Editing a minibinder against an MmcQ/YjbR family protein

The target is an MmcQ/YjbR family DNA-binding protein from Oscillospiraceae.

Target sequence: MDFRSPDRDAVLNHAEEAFGDQPEYLWMKFPRDAVLRHRDNAKWYALVLEVPRCKVGLEGEGMVDILDVKCDPILIGSLLHERGFRPAYHMNKANWITILLDGSLPEDQVFDLLHLSFELTRKKR

Starting binder sequence: DDDDDDEFEELIHLWVRLESADDREREAIIRELIRIIDELIRRHPNDPDFVEYLSALREELEDYLRSFRRQ

Here is the predicted structure of the unmutated complex.
Amino acid sequence: MDFRSPDRDAVLNHAEEAFGDQPEYLWMKFPRDAVLRHRDNAKWYALVLEVPRCKVGLEGEGMVDILDVKCDPILIGSLLHERGFRPAYHMNKANWITILLDGSLPEDQVFDLLHLSFELTRKKR
Amino acid sequence: DDDDDDEFEELIHLWVRLESADDREREAIIRELIRIIDELIRRHPNDPDFVEYLSALREELEDYLRSFRRQ
């Protein structure tokens, strides 16, 4: 079974293909930080951030990409036992989780969590 | 209902408006964004990385105001 781990481009391309959402780069101070929002209600469901490795508990110098998604608190508790996940960076830690885009997680798992965040933030009828 | 991310959502929403704002609205939007950032900093005193991030965004907005005046 082939192992593939997504980088930031794979995540952003997947959001475009699956949801039709283009990333928005709002901040000149952080030009690589991207926001994903629903087209219909403008509610955001993901951030793709570039952060120092040390800020997310990784060894070595330099930067790493992360993906913040909204996540059910029970699932967060389970995922934080796995190496590729961290308490949410910048976002509230009860409802968001940080996914490392460092090569450690399989693509299917990352995309599944992105889809769950999309559904959790979708306008309800 | 998730009240903790409402202020950041408002920050994003209003920042998107700033990028298309005309000259009449721009300063008012910037000042509102600074107010939101200051509130976020006040409500997250135990998250120094977030405070540093927000402070950098605040500085960007102050730079906008300064460049606007230089024109």

Every structure and every effect on binding described here is computed rather than measured.

1. The first mutant carries W15F. One would expect it to bind the target far more weakly than the starting design, which remains the incumbent, the best design so far. In binder helix 1, W15 lies against target L26 and W27 and hydrogen-bonds to the backbone of L26. Phenylalanine has a smaller ring and no NH to donate, which may explain the loss, though the mutant cannot be placed reliably on the target.

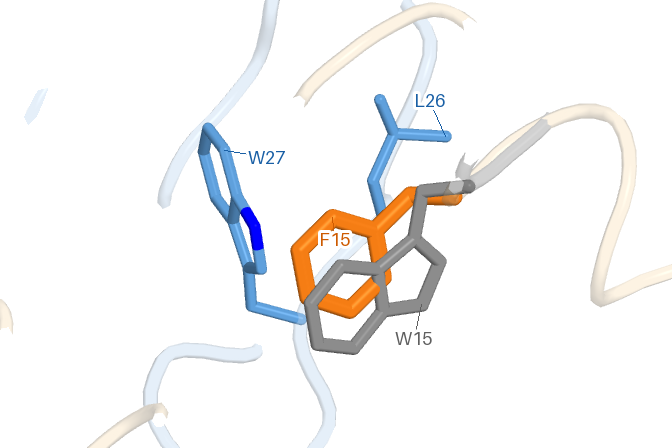
W15F is shown near target L26 and W27, with the old side chain gray, the new one orange and the target's residues blue. The close-ups each come from a single predicted structure, whose polar contacts are dashed; the discussion ignores those that don't recur across predictions.

2. With V16A in place, predicted binding rises, and this mutant becomes the incumbent. V16, in binder helix 1, rests against target L26 and R37, whereas alanine only grazes those residues and target E24. Reduced contact does not itself explain a gain, but perhaps the branched valine crowds this spot.

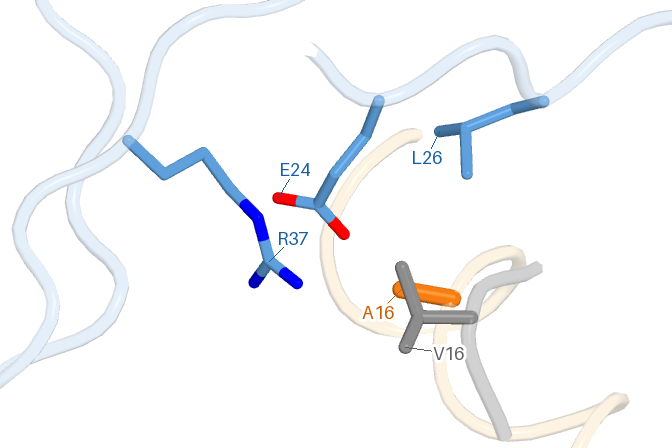
V16A is shown beside target E24, L26 and R37.

3. If the binder undergoes D5E, its complex with the target is predicted to form less readily, so the edit is dropped. Glutamate keeps the negative charge at this helix 1 position and adds a little reach. Neither side chain holds a lasting contact with the target here, so the contacts leave the decline unexplained.

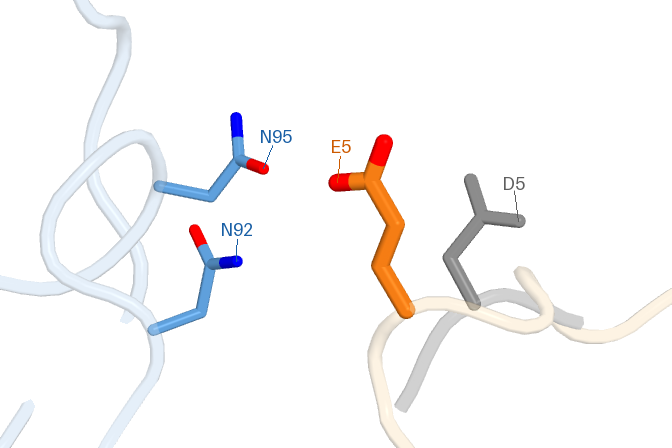
D5E is shown with target N92 and N95.

4. One would expect the mutant combining F8I, E9T, E59D and E60M to bind far more weakly than the incumbent, which stays. In helix 1, binder F8 and E9 touch target W44, and F8 also meets target M91. In helix 3, binder E59 forms a salt bridge with target K29, while binder E60 lies along target W27, M28 and K29 and hydrogen-bonds to the backbone of M28 and K29. Methionine cannot replace those bonds, but with no dependable model of the new complex, no single edit can be blamed.

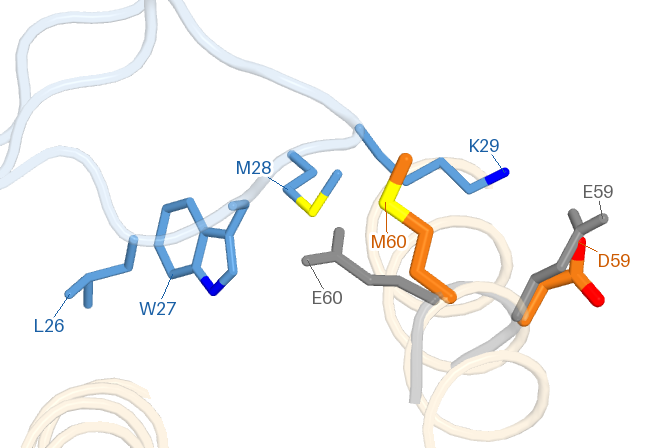
E60M and E59D are laid onto the earlier pose, beside target L26, W27, M28 and K29.

5. With D5E, E9Q, R31Y and F50L in place, modelled binding rises, and all four edits pass into the new incumbent. Binder Q9 keeps its predecessor's contact with target W44, adds a hydrogen bond to that residue's backbone and leans on target K43. Binder E5 now forms a salt bridge with target K70. Binder L50 touches target H90 as the phenylalanine did, Y31 in helix 2 has no stable target contact, and binder F8 loses touch with target W44. Since D5E alone was unfavorable, any benefit from it seems to depend on its companions.

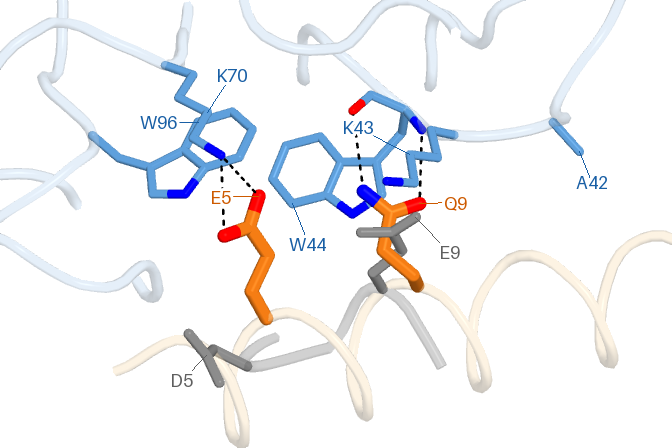
E9Q and D5E are shown among target A42, K43, W44, K70 and W96.

6. If the binder takes on Q9N, W15F, R26K and D49N, the complex is expected to form far less readily, and the incumbent stands. No reliable bound arrangement emerges. Before the edits, binder Q9 and W15 hydrogen-bond to the target backbone and binder D49 pairs with target K55, while R26 in helix 2 has no steady partner on the target. W15F was very damaging alone and could be enough to explain this result.

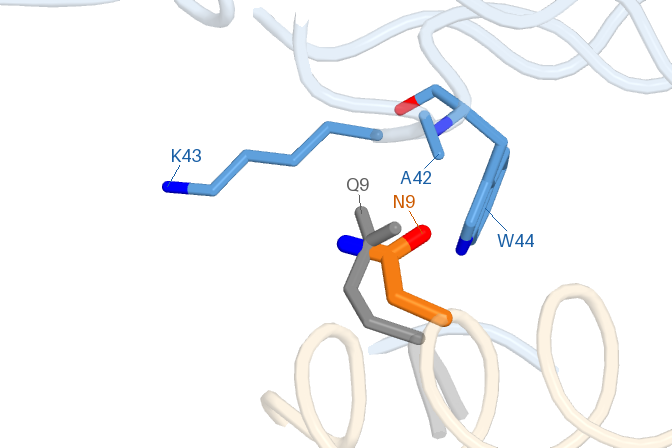
Q9N is laid onto the earlier pose, near target A42, K43 and W44.

7. One would expect the Y53M mutant to hold the target far more weakly than the incumbent does, and it is set aside. In binder helix 3, Y53 nestles among target W27, F30 and H90 and hydrogen-bonds to target D33. Flexible methionine offers neither a flat ring for these aromatic neighbors nor a hydroxyl. Either loss could matter, and the mutant's placement is too uncertain to tell which.

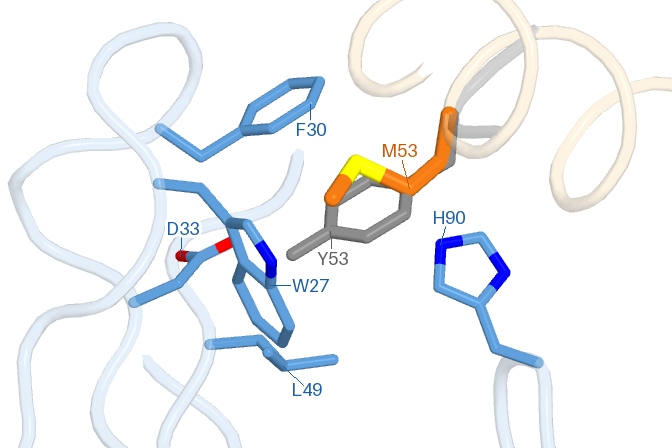
Y53M is laid onto the earlier pose, among target W27, F30, D33, L49 and H90.

8. With D63E in place, computed binding stays about level, and the incumbent is retained. D63, in binder helix 3, only brushes target K29, whereas the longer glutamate reaches it to form a salt bridge. The new pair brings no clear gain, possibly because binder E59 already pairs with the same lysine.

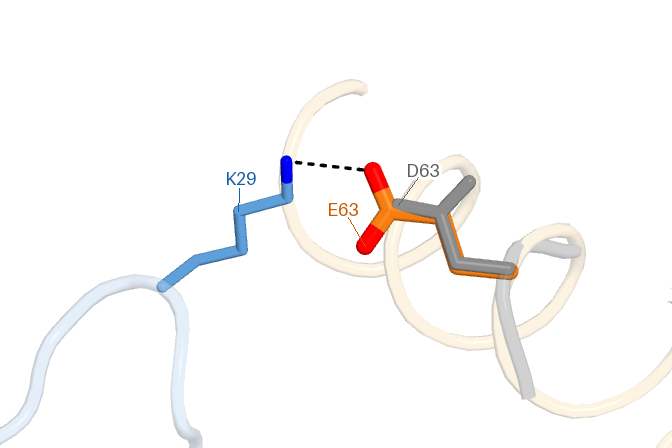
D63E is shown next to target K29.

9. If the binder undergoes D3E, H13T and D49N, its complex is predicted to form less readily, so none of the edits is kept. At position 49 in binder helix 3, asparagine still rests against target K55 and Y89, but the salt bridge to K55 becomes a hydrogen bond. Losing that charge attraction is a plausible cause, though it is not isolated. Binder T13 also gives up the histidine's faint contact with target R37, while position 3 stays unengaged.

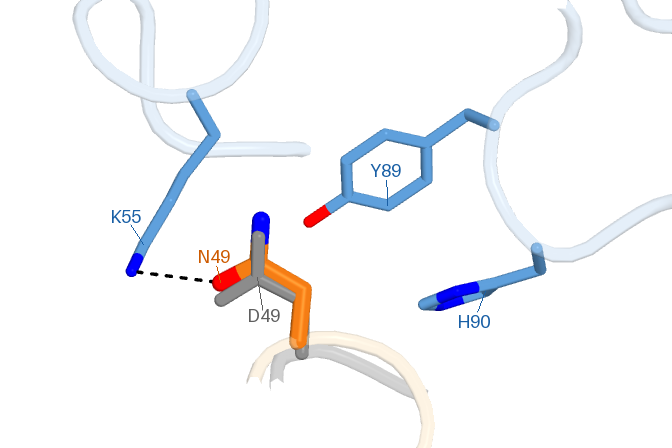
D49N is shown beside target K55, Y89 and H90.

10. One would expect the mutant with Q9L, L50I and E59R to bind far more weakly, which leaves the incumbent in place. Leucine lacks the amide that suits binder Q9 to the backbone of target W44. Isoleucine changes the shape presented to target H90, and arginine puts a positive charge where binder E59 paired with target K29. Any of these might hurt, but the mutant has no trustworthy bound structure in which to check.

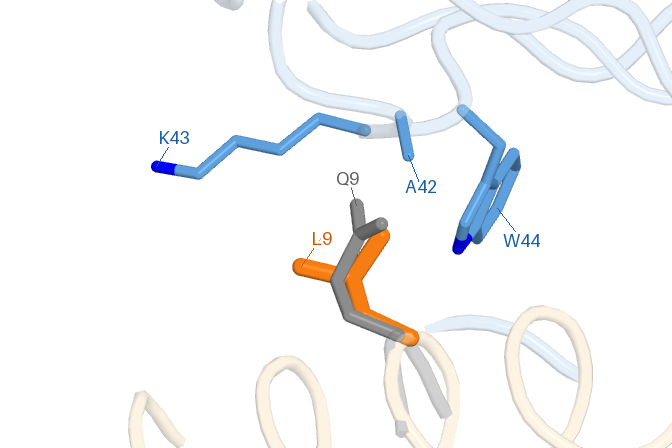
Q9L is laid onto the earlier pose, beside target A42, K43 and W44.

11. With D1Q, I12L, D49N and D63A in place, predicted binding falls steeply, and the incumbent carries on. Binder I12, in helix 1, fits among target W27, V35, R37 and W44, a site that leucine's different branching may suit poorly. D49N again removes the charge facing target K55, while binder D1 and D63 had only glancing contacts to lose. The mutant cannot be positioned with confidence, so the role of I12L remains a suspicion.

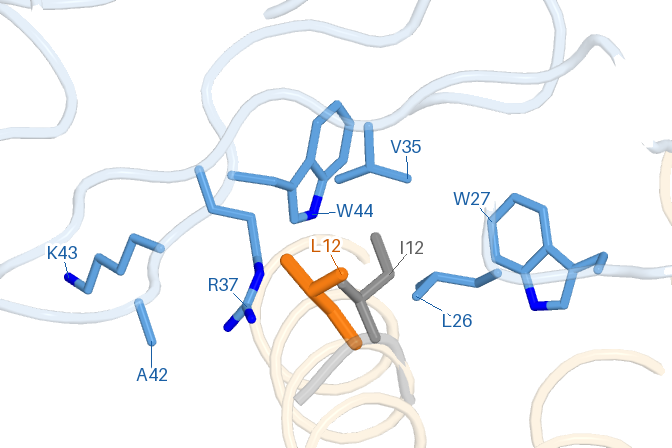
I12L is laid onto the earlier pose, among target residues including W27, V35, R37 and W44.

12. If the binder receives D1E, A56I, L57I and E59D, the complex is expected to form less readily, and the incumbent is unchanged. In helix 3, binder I56 still meets target K29 and F30, and binder I57 still meets target W27 and F30. The shorter D59, however, loses the salt bridge to target K29, which may contribute to the decline. Binder position 1 loses a faint touch on target N92. New contacts of binder I12 with target L26 and binder Y53 with target D33 evidently do not compensate.

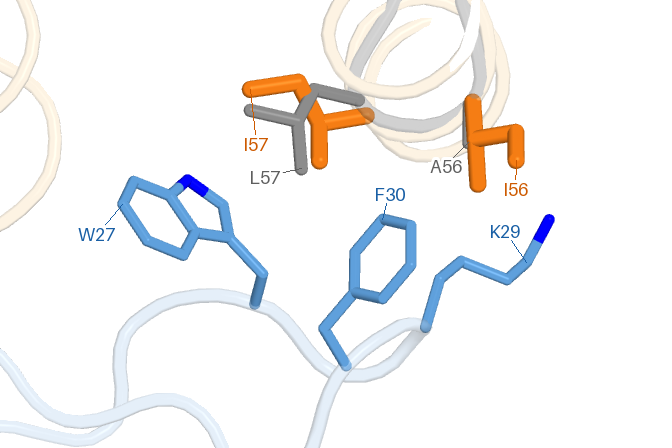
A56I and L57I are shown against target W27, K29 and F30.

13. One would expect the mutant carrying Q9N, E39R, Y53F and R69E to bind about as tightly as the incumbent, which is kept. Binder N9 preserves the hydrogen bond to the backbone of target W44, and binder positions 39 and 69 make no lasting target contact. Binder F53 loses the bond to target D33 but stays among target W27, F30 and H90. Set beside Y53M, this suggests that the ring matters more than the hydroxyl, although contacts also shift at binder F8, I12 and A56.

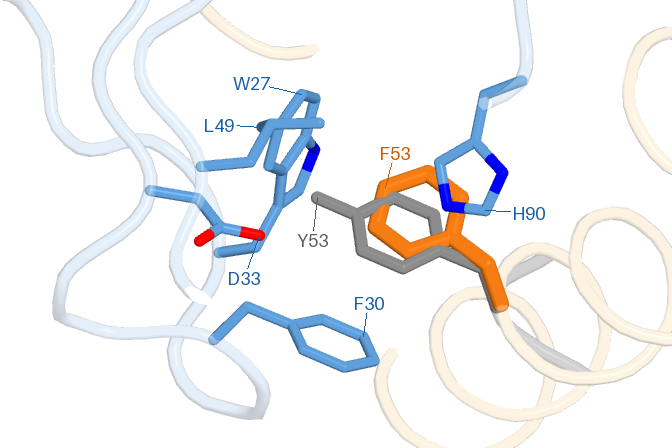
Y53F is shown among target W27, F30, D33, L49 and H90.

14. With E5K in place, modelled binding falls sharply, so the incumbent keeps its glutamate. The salt bridge from binder helix 1 to target K70 disappears, the new lysine finds no steady partner, and the binder sits differently on the target. Repulsion between like charges is a reasonable inference.

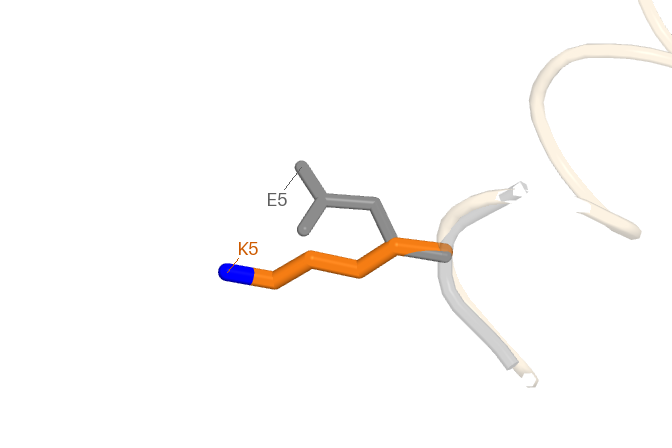
E5K is shown with the old binder laid onto the new pose and no target residue near enough to draw.

15. If the binder undergoes E5V, D49N and L50I, its complex is predicted to form far less readily, and the mutant is discarded. The edits remove the acids that pair with target K70 and K55 and put a beta-branched residue beside target H90. The lost charges may be responsible, but the bound arrangement is uncertain, and L50I also appeared in an earlier steep decline.

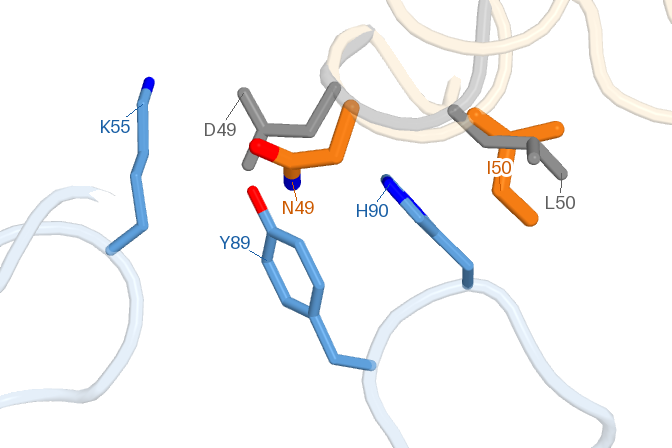
D49N and L50I are laid onto the earlier pose, near target K55, Y89 and H90.

16. One would expect the mutant with D1E, D49E, L57A and E60Q to bind far more weakly than the incumbent, which stays. Alanine removes most of the nonpolar surface that binder L57 offers target W27 and F30. Glutamine may be a poorer partner than binder E60 for the backbone of target M28 and K29, and D49E lengthens the acid facing target K55. The mutant yields no convincing complex, and these effects cannot be separated.

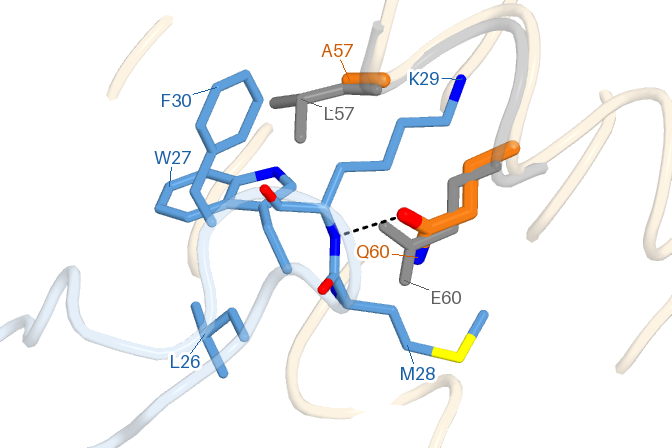
E60Q and L57A are shown along target L26, W27, M28, K29 and F30.

17. With W15F, D49N and A56P in place, computed binding drops greatly, and the incumbent holds. Binder A56 sits within helix 3 against target K29 and F30, where proline, lacking a backbone NH, could distort the helix. No reliable structure confirms this, and the presence of W15F prevents a verdict on proline alone.

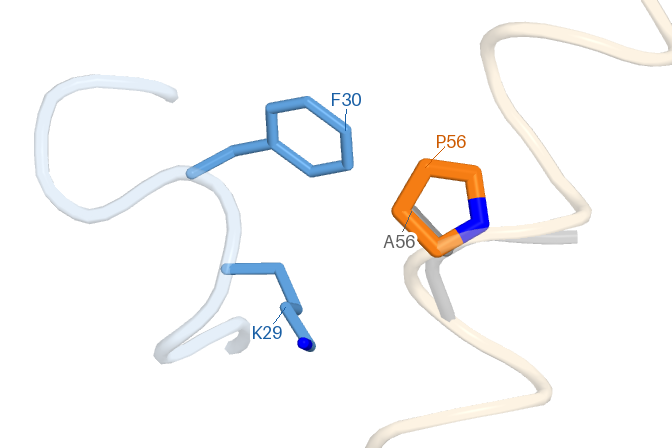
A56P is laid onto the earlier pose, beside target K29 and F30.

18. If the binder takes on W15F, D49H and E59M, the complex is expected to form far less readily, so these edits are left behind. They remove the indole that bonds to target L26 and the acids that pair with target K55 and K29. The new contacts cannot be read with confidence, and W15F may again suffice as an explanation.

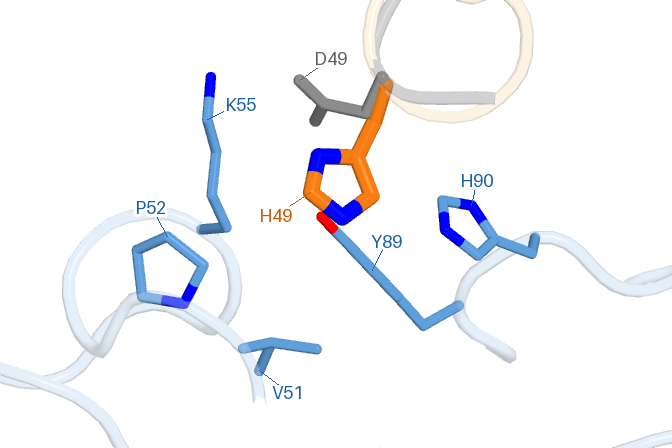
D49H is laid onto the earlier pose, near target V51, P52, K55, Y89 and H90.

19. One would expect the mutant combining H13D, E19K and D63E to bind more tightly than the incumbent, which it replaces. In helix 1, binder H13 only skimmed target R37 and A42, whereas D13 forms a salt bridge with R37. Binder E63 pairs with target K29, and binder K19 has no stable target contact. Elsewhere, binder E5 gains a salt bridge to target K43, binder Q9 bonds to the backbone of target A42, and binder I12 trades target W27 for L26. Because D63E alone changed little, H13D is a likely contributor, though no mutant isolates it.

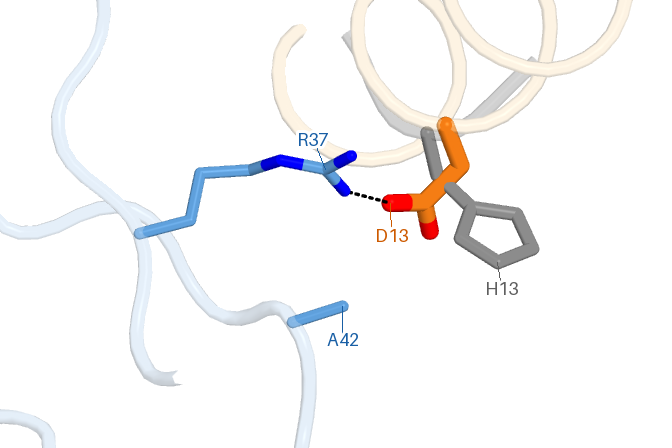
H13D is shown beside target R37 and A42.

This last mutant is the best design overall and is predicted to bind far better than the start. It carries D5E, E9Q, H13D, V16A, E19K, R31Y, F50L and D63E.

Final binder sequence: DDDDEDEFQELIDLWARLKSADDREREAIIYELIRIIDELIRRHPNDPDLVEYLSALREELEEYLRSFRRQ

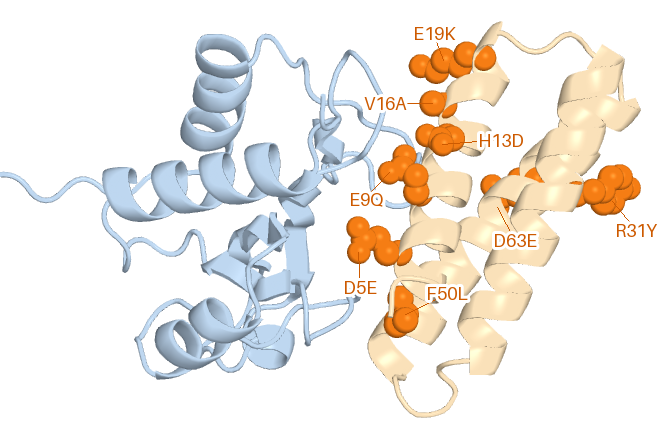
The whole final complex is shown with the target pale blue, the binder pale orange and the side chains that differ from the start as orange spheres.

The predictions favor a binder that meets this target with aromatic and nonpolar side chains on helices 1 and 3. The clearest cases are tryptophan at binder position 15, against target L26 and W27, and an aromatic ring at 53, among target W27, F30 and H90. Binder F8, I12, L50, A56 and L57 complete this surface, though they were edited only in combinations. Alanine is preferred to valine at 16, and an amide at 9 suits the backbone of target W44.

Around that core, the predictions favor acids facing the target's basic residues: binder E5 for target K43 and K70, D13 for target R37, D49 for target K55, and E59 for target K29, where binder E63 adds little alone. They also favor keeping binder E60 against the backbone of target M28 and K29. The edits they most clearly disfavor are phenylalanine at 15, methionine at 53 and lysine at 5. Less directly, they count against removing the acids at 49, 59 and 60, reshaping the side chains at 12 and 57, and putting proline at 56.